Biochemist: The target is a DUF4136 domain-containing protein from an unclassified Wenzhouxiangella: MYRCLAVILIATLTACGGTQVRPYGEHYSPTLPGEVEVFYSFPHEEHNKIGAVDVKRYKPGFSKPTVYDAVEKLQEAGAELGAHAVVVVDSQNIDDRVIRVTAEAIRWPD

The starting nanobody, numbered sequentially rather than by an antibody scheme, is: QVQLVESGGGLVQVGGSLRLSCVVSGSIPNLGIMGWYRQAPGKRREMVADIGAAGRTKYAGSVKGRFTISRDNAKKTSYLQMNNVKPEDTGVYYCRLRSLDEYWGQGTQVTVSS

Here is the predicted structure of the unmutated complex.
Amino acid sequence: MYRCLAVILIATLTACGGTQVRPYGEHYSPTLPGEVEVFYSFPHEEHNKIGAVDVKRYKPGFSKPTVYDAVEKLQEAGAELGAHAVVVVDSQNIDDRVIRVTAEAIRWPD
Amino acid sequence: QVQLVESGGGLVQVGGSLRLSCVVSGSIPNLGIMGWYRQAPGKRREMVADIGAAGRTKYAGSVKGRFTISRDNAKKTSYLQMNNVKPEDTGVYYCRLRSLDEYWGQGTQVTVSS
């Protein structure tokens, strides 16, 4: 894991490597990336939307990246916001090697 | 290419115990929510238990306190411990995985005999 150009103490590191996170309001303690669930559709269960996530995933080689290739980055970004899950809203292959994925970060009610 | 394979079903006496396992095979980036559903003949498939990646569980009211769902992420496996089984627990038990997409196993028969 590379630390982006963060020399500051409280500013969010939202632009590192093409990843951006945007909280909608409340700050939540970060969750663990490995525990963040990733879905194509919003769950029917009650949930709170807590922020937006925008990631870019570079994949070298001969096959275009898919949302599956971006899952780890989505989990890391969601975890930074304190999400329990992220829900993919849009995906776009920018070119043959890069996919951009946007998602909504959510938390389960207590 | 993702497959879910149930095991552990069979005949069990009323009041007995049985443990079901579901192994996820194939390449999947995250396991998501793992769960168990069941279907008795002539009835709709119903949720039995779910467990999320962080361990959050949910149970159908009819099994709460008797069944326990758990998971082992290193083995890509979920377990359903069925205790104090009743005749109404008879049916085909299906494991379910919700990741980016939803996956189902082919089912395993549980028959509770008196």
């Amino acid at each position: 894991m590379y630390r982006c150009l963060a020399v500051i103490l409280i500013a969010t590191l939202t632009a590192c490597g093409g990843t951006q996170v945007r909280p909608y309001g409340e700050h939540y303690s970060p969750t663990l990336p490995g525990e963040v669930e990733v879905f194509y559709s919003f769950p029917h269960e009650e949930h709170n939307k807590i922020g937006a996530v925008d990631v870019k995933r570079y994949k070298p080689g001969f096959s275009k990246p898919t949302v599956y290739d971006a899952v780890e980055k989505l989990q890391e970004a969601g975890a930074e916001l304190g999400a329990h899950a992220v829900v993919v809203v849009d995906s776009q292959n920018i070119d043959d090697r890069v996919i951009r994925v946007t998602a909504e970060a959510i938390r389960w009610p207590d | 290419q993702v497959q879910l394979v149930e095991s552990g079903g069979g005949l069990v006496q009323v009041g007995g115990s049985l443990r079901l396992s579901c192994v996820v095979s194939g390449s999947i980036p995250n396991l998501g929510i793992m769960g168990w559903y069941r279907q008795a003949p002539g009835k709709r498939r119903e949720m039995v238990a779910d467990i999320g990646a962080a361990g959050r569980t949910k149970y159908a009211g009819s099994v709460k306190g008797r069944f326990t769902i758990s998971r082992d992420n290193a083995k890509k496996t979920s377990y359903l411990q069925m205790n104090n089984v009743k005749p109404e627990d008879t049916g085909v038990y299906y494991c379910r995985l919700r990741s980016l997409d939803e996956y189902w196993g082919q089912g395993t028969q549980v028959t509770v005999s008196s």

Structural biologist: Every structure and every change in binding here is computed, not measured.

Biochemist: In the first step, is predicted binding impaired by A54Y, R98N and L100W together?

Structural biologist: Yes, impaired. In the starting design, the binder's A54 in CDR2 rests against target E35. In CDR3, R98 lies on target F39 and hydrogen-bonds to S41, while L100 pairs its backbone with target V38 and nestles among V38, Y40, V67, Y68 and V71. The variant has no reliable placement. Tryptophan may crowd that hydrophobic site, but no single mutation can be blamed.

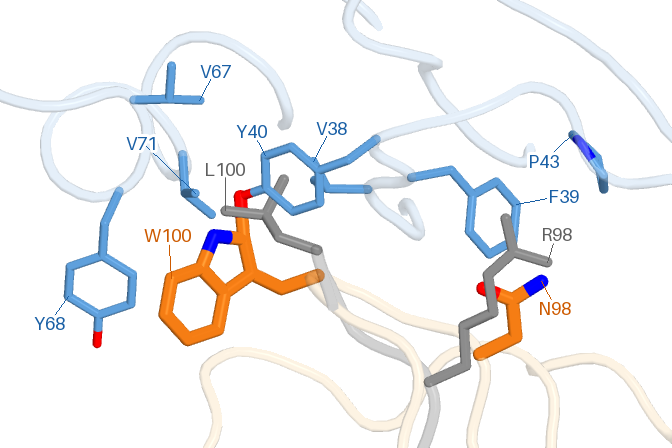
L100W and R98N near target V38, F39, Y40 and Y68, with old side chains gray, new ones orange and target residues blue. In every panel, a dashed line is a polar contact in that particular model; the description keeps to bonds found in a majority of the models.

Biochemist: Would G52L, K58T and S99G be a predicted gain or loss?

Structural biologist: A loss, so the start remains the working design. In CDR2, G52 and K58 only graze target E37 and E45 respectively, and S99 in CDR3 brushes target V38 and F39. The variant's position is uncertain, and such faint contacts don't explain why.

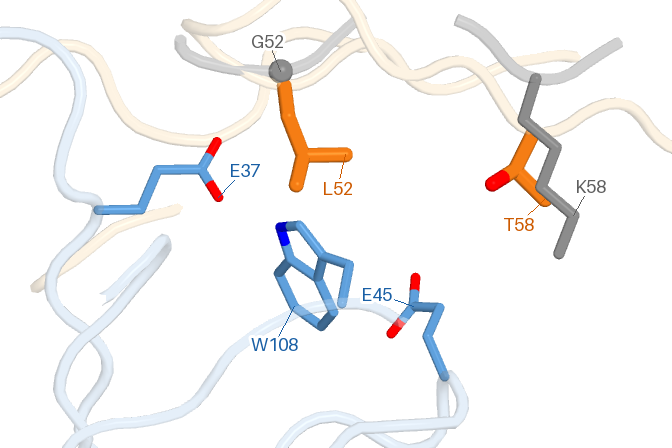
G52L and K58T with target E37, E45 and W108.

Biochemist: Does R56Y alone hurt binding in the model?

Structural biologist: Yes, it hurts. The binder's R56, in CDR2, forms a salt bridge with target E45 and leans on W108. The tyrosine variant finds no dependable fit. A ring could plausibly lie against tryptophan, but it cannot supply the positive charge that complements glutamate.

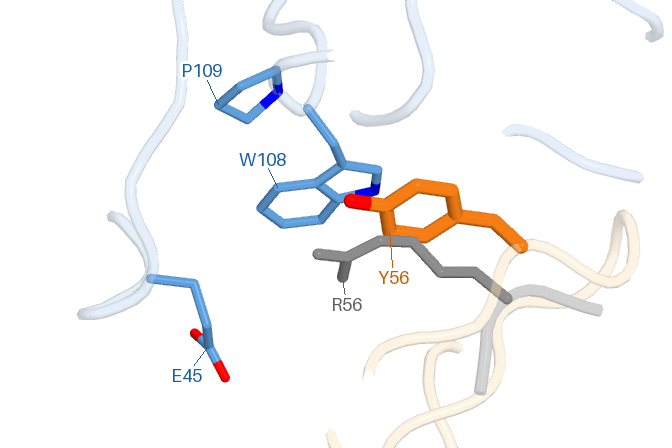
R56Y with target E45, W108 and P109.

Biochemist: How would you label K58T, S99G and D101Q: gain, loss or neutral?

Structural biologist: A predicted gain, and this becomes the working design. T58 makes no lasting contact, and G99 skims the target. In CDR3, Q101 keeps the aspartate's hydrogen bond to target Y68 but rests on that ring instead of Y40. The binder's N30 leaves target V71 to lie against V38 and hydrogen-bond to the backbone of V36 and V38. R98 trades target F39 and S41 for the E45 salt bridge that R56 held. Shedding a negative charge may suit this glutamate-rich surface, though the credit can't be divided.

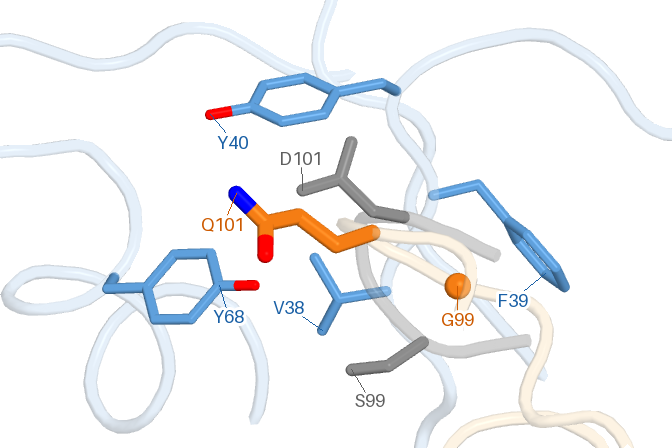
D101Q and S99G with target V38, F39, Y40 and Y68.

Biochemist: With R98F, L100F and Y103F, is the nanobody expected to bind more strongly or more weakly than the working design?

Structural biologist: Much more weakly, with no trustworthy arrangement. These CDR3 mutations remove R98's charge beside target E45, enlarge the closely surrounded L100, and take the hydroxyl from Y103, which just reaches target Y68. The first two seem the likelier costs.

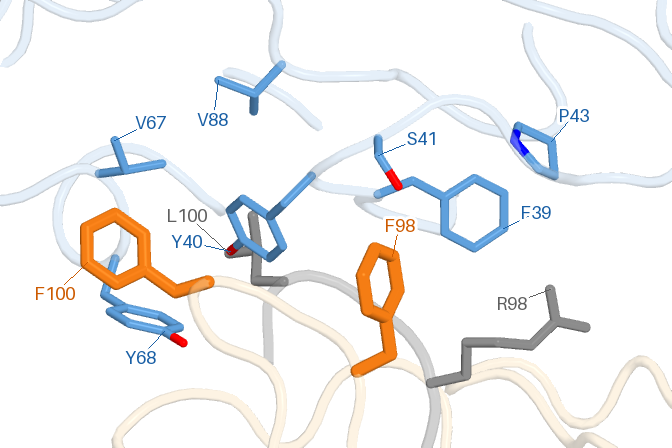
L100F and R98F with target F39, Y40, V67 and Y68.

Biochemist: Does I33F improve predicted binding?

Structural biologist: No, it binds worse in the model. The binder's I33, in CDR1, sits against target F39. Phenylalanine keeps that contact and reaches target E37 and W108 too, but the binder's A53 no longer nestles against E37. The larger ring may gain its contacts at a neighbor's expense.

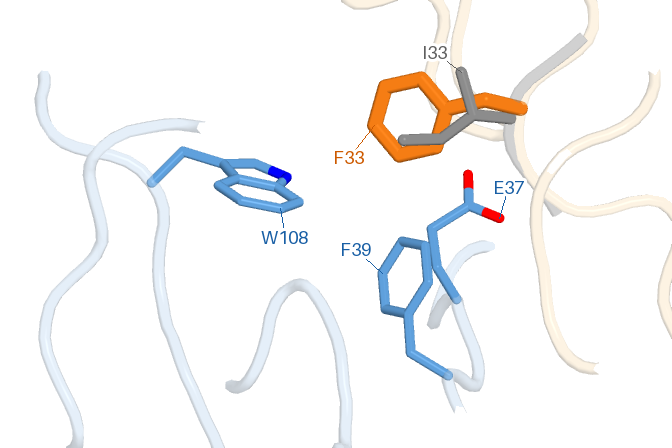
I33F with target E37, F39 and W108.

Biochemist: Is modelled binding impaired by A54I, R56L and R98G?

Structural biologist: Yes, severely. Beforehand, A54 touches target E35, R56 lies along target W108, and R98 pairs with target E45. Afterward, the complex is unresolved. Removing both arginines and adding hydrophobic bulk beside a glutamate probably suits this acidic surface poorly.

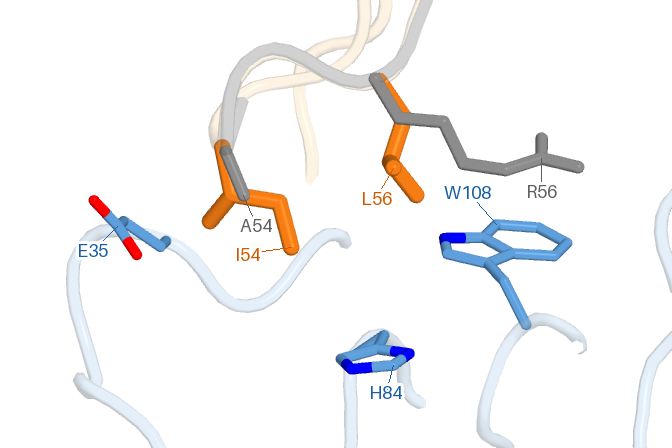
R56L and A54I, laid onto the earlier design's pose, with target E35, H84 and W108.

Biochemist: Would I33Y, A53L and Q101D be a gain or a loss?

Structural biologist: A large predicted loss, with no convincing placement. The binder's A53, in CDR2, fits against target E35 and E37 and hydrogen-bonds to E37 through its backbone, so leucine may lack room. Tyrosine also adds bulk by target F39, and aspartate restores a negative charge by target Y68. Any of these could contribute.

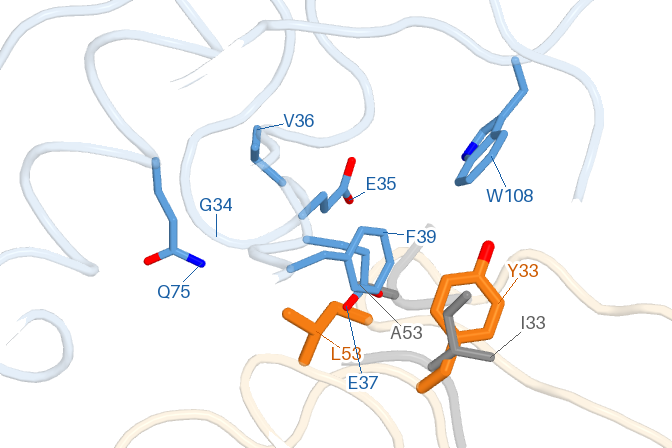
A53L and I33Y with target E35, E37, F39 and W108.

Biochemist: Does P29A hurt the computed binding?

Structural biologist: Yes, it does. The binder's P29, in CDR1, covers Y68 and V71 on a target helix. Alanine keeps V71 but loses Y68, which suggests that this position needs enough nonpolar surface to span both.

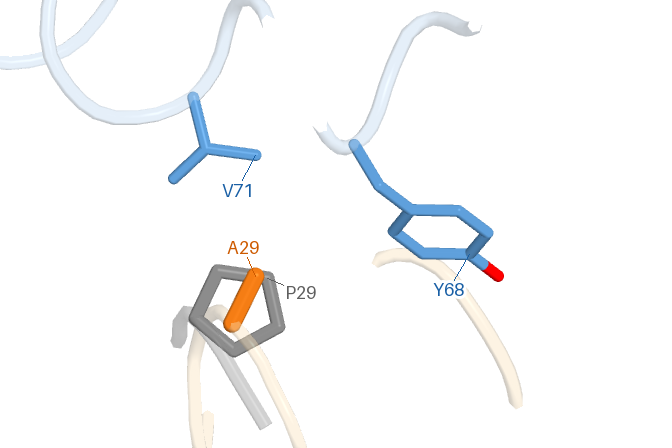
P29A with target Y68 and V71.

Biochemist: Gain, loss or neutral for G52W, R98L and L100F?

Structural biologist: Loss, and the predicted drop is steep. The variant puts a very large ring where glycine skims target E37, gives up the charge that pairs with target E45, and alters the leucine bedded among target V38, F39, Y40, V67 and Y68. It has no credible docking, and the effects can't be separated.

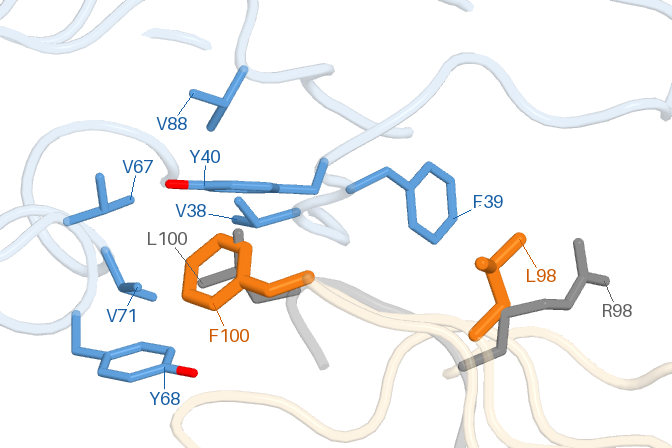
L100F and R98L with target V38, F39, Y40 and Y68.

Biochemist: Is the variant with P29I, G32N and I33P stronger or weaker than the working design?

Structural biologist: Far weaker, by prediction. In the working design, P29 meets target Y68 and V71, G32 grazes target E37, and I33 meets target F39. The variant's placement is unclear. Losing a flexible glycine and adding a proline next door could distort CDR1, but that is an inference.

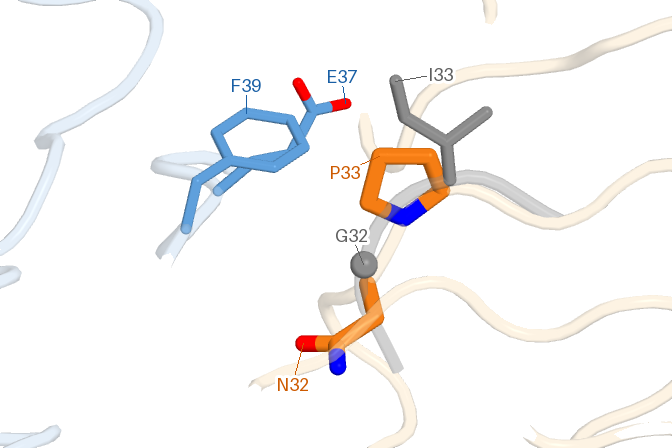
I33P and G32N, laid onto the earlier design's pose, with target E37 and F39.

Biochemist: Does G52F make the nanobody bind better?

Structural biologist: Yes, predicted binding goes up, and the mutation is kept. Where glycine hardly reaches target E37, phenylalanine lies against E37, E45 and W108, although the binder's N30 eases away from target V38. The ring seems to fill vacant space beside the tryptophan. Leucine and tryptophan came here only with other mutations, so their poor results don't show whether they fit.

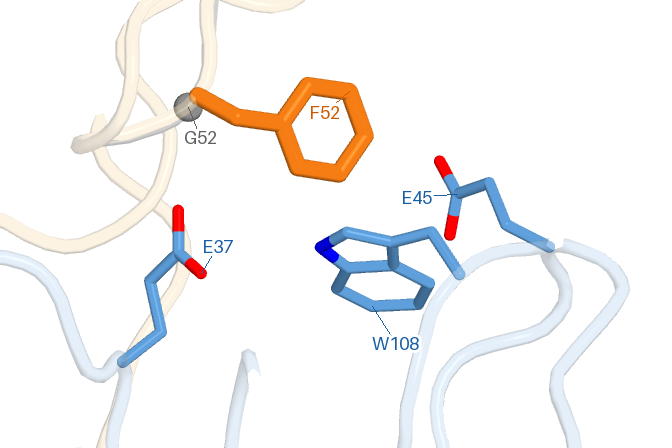
G52F with target E37, E45 and W108.

Biochemist: Is binding impaired by E102D?

Structural biologist: Not at all; it is predicted to be enhanced, and D102 joins the working design. Neither acid at this CDR3 position makes a steady contact with the target. The binder's N30 settles back against target V38, so the effect may be indirect, but the contacts offer no clear explanation.

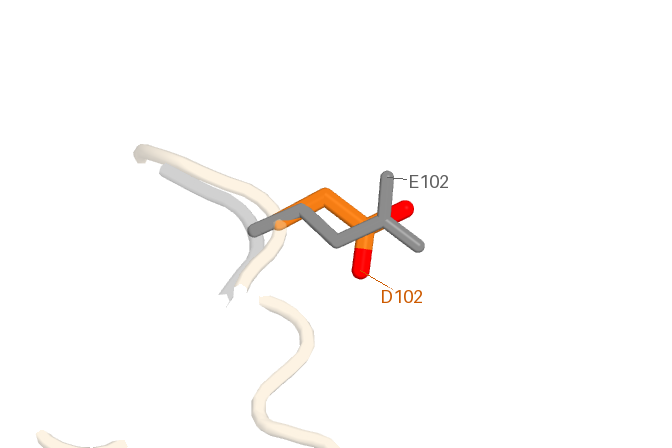
E102D, with no target residue close enough to be drawn.

Biochemist: Would I33T be a gain or a loss?

Structural biologist: A large loss in the model. Threonine hydrogen-bonds to target E37 through both backbone and side chain, but gives up isoleucine's contact with target F39, and the binder's N30 stops resting on target E37 and V38. Exposed hydrogen bonds compete with water and may not repay lost hydrophobic contact. Since phenylalanine also does worse, both size and nonpolar character appear to matter.

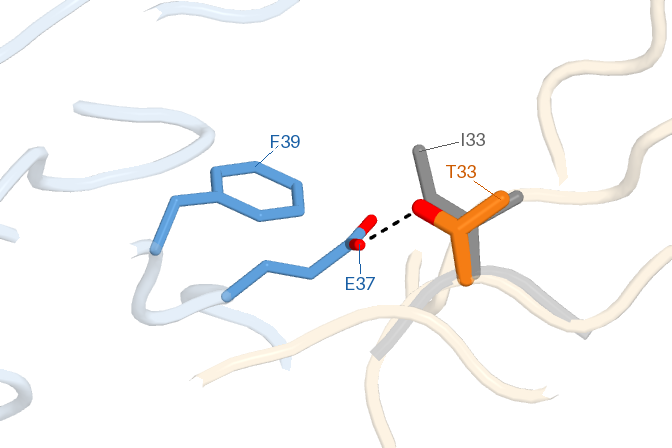
I33T with target E37 and F39.

Biochemist: Does F52P hurt binding?

Structural biologist: Yes, the predicted damage is heavy, and no clear binding mode emerges. Proline is too short to replace the ring lying against target E37, E45 and W108, and it may also strain the CDR2 backbone.

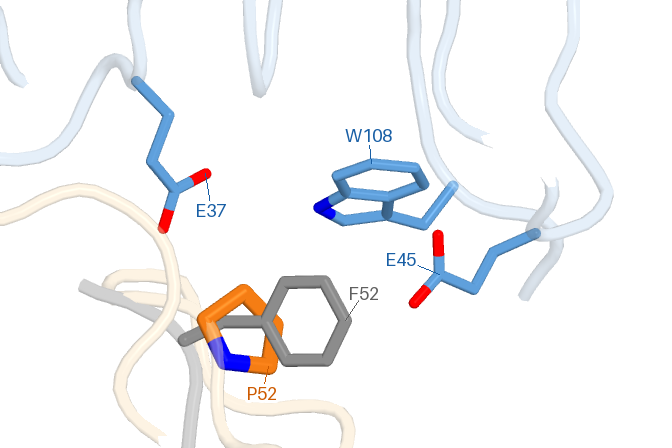
F52P with target E37, E45 and W108.

Biochemist: How would you label R98L on its own?

Structural biologist: A large predicted loss. Leucine cannot make arginine's salt bridge to target E45, and the nanobody no longer has a well-defined position. This mutation is damaging by itself, which could account for much of the earlier drop with G52W and L100F.

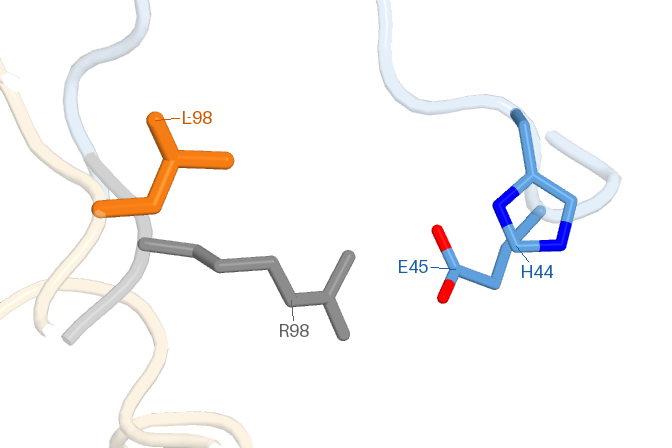
R98L with target H44 and E45.

Biochemist: And is R98Y stronger or weaker than the working design?

Structural biologist: Much weaker in the prediction, again without a reliable fit. Tyrosine offers length and a hydrogen-bond donor, but no charge for target E45. With leucine's result, that points to arginine's positive charge as the likely requirement.

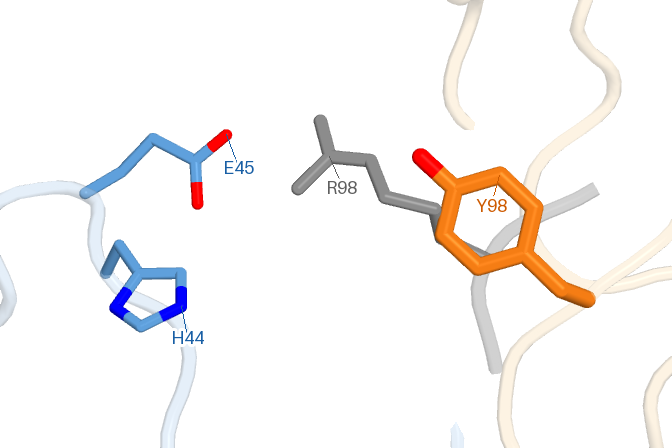
R98Y with target H44 and E45.

Biochemist: Do P29I, N30S and Q101H improve binding?

Structural biologist: Yes, computed binding rises, and all three are carried forward. I29 spans target Y68 and V71 as proline does, and H101 keeps glutamine's hydrogen bond and close contact with Y68. S30 gives up asparagine's hydrogen bonds to the target backbone and only brushes V38, V71 and Q75. Meanwhile the binder's I33 gains target W108, and F52 loses target E45. Better packing around Y68 is plausible, but no mutation is isolated. Evidently I29 is tolerated without G32N and I33P.

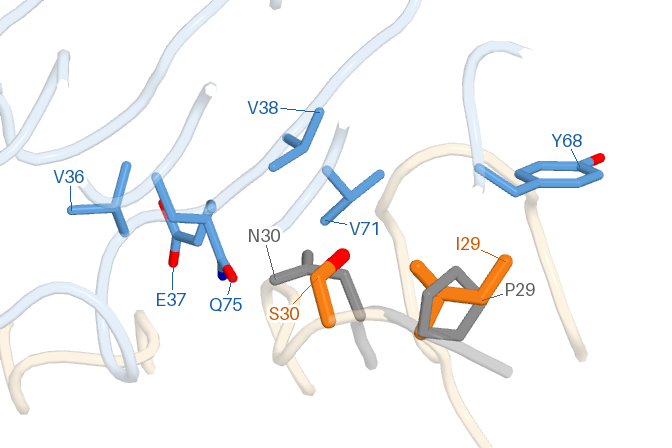
N30S and P29I with target V36, V38, Y68 and V71.

Biochemist: Is predicted binding impaired by S30G, F52G and G99S?

Structural biologist: Yes, greatly, and the variant cannot be placed with confidence. The binder's S30 and G99 touch the target only lightly, whereas F52 covers target E37 and W108. Removing that ring is the likeliest cause, given its benefit when added alone, though the other mutations may alter loop flexibility.

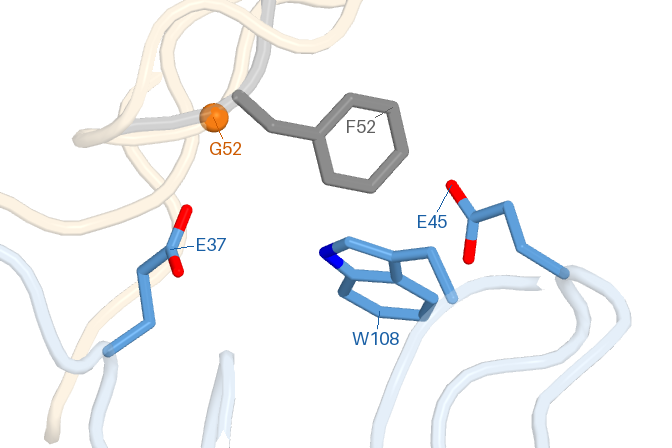
F52G with target E37, E45 and W108.

Biochemist: Which design is best overall?

Structural biologist: The one carrying P29I, N30S, G52F, K58T, S99G, Q101H in place of the original D101, and E102D. It is predicted to bind far better than the start, with a confidently modelled interface: QVQLVESGGGLVQVGGSLRLSCVVSGSIISLGIMGWYRQAPGKRREMVADIFAAGRTTYAGSVKGRFTISRDNAKKTSYLQMNNVKPEDTGVYYCRLRGLHDYWGQGTQVTVSS

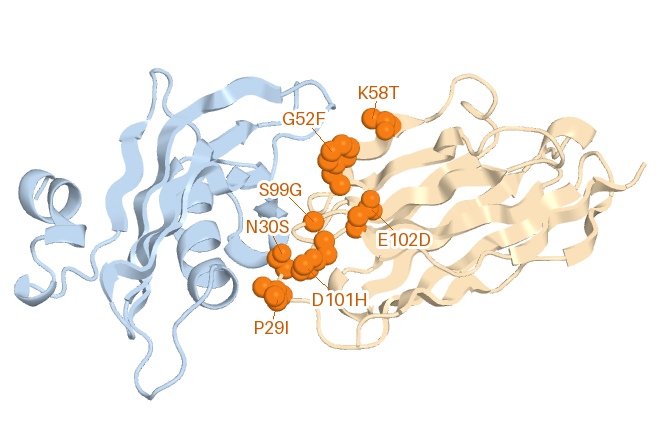
The whole final complex, with the target pale blue, the binder pale orange and side chains that differ from the start as orange spheres.

Biochemist: So what does this target want from a binder?

Structural biologist: The predictions favor nonpolar side chains fitted along the target's E37 to F39 strand and the nearby helix, plus a positive charge for its E45. On the binder, that means arginine at 98 for the salt bridge, phenylalanine at 52 against target E37 and W108, and isoleucine at 33 against target F39 and W108. Arginine at 56, beside W108, is preferred to tyrosine. Around target Y68, they favor isoleucine or proline at binder position 29 and a hydrogen-bonding histidine or glutamine at 101.

Leucine at 100, pairing its backbone with target V38, and the small alanines at 53 and 54 look worth keeping, though they are only ever changed alongside other residues. The binder's D50 sits near the like charge of target E45, an untested concern. The predictions argue against an uncharged residue at 98, a ring or threonine at 33, proline at 52 and alanine at 29, and against assuming that extra contacts mean a better fit.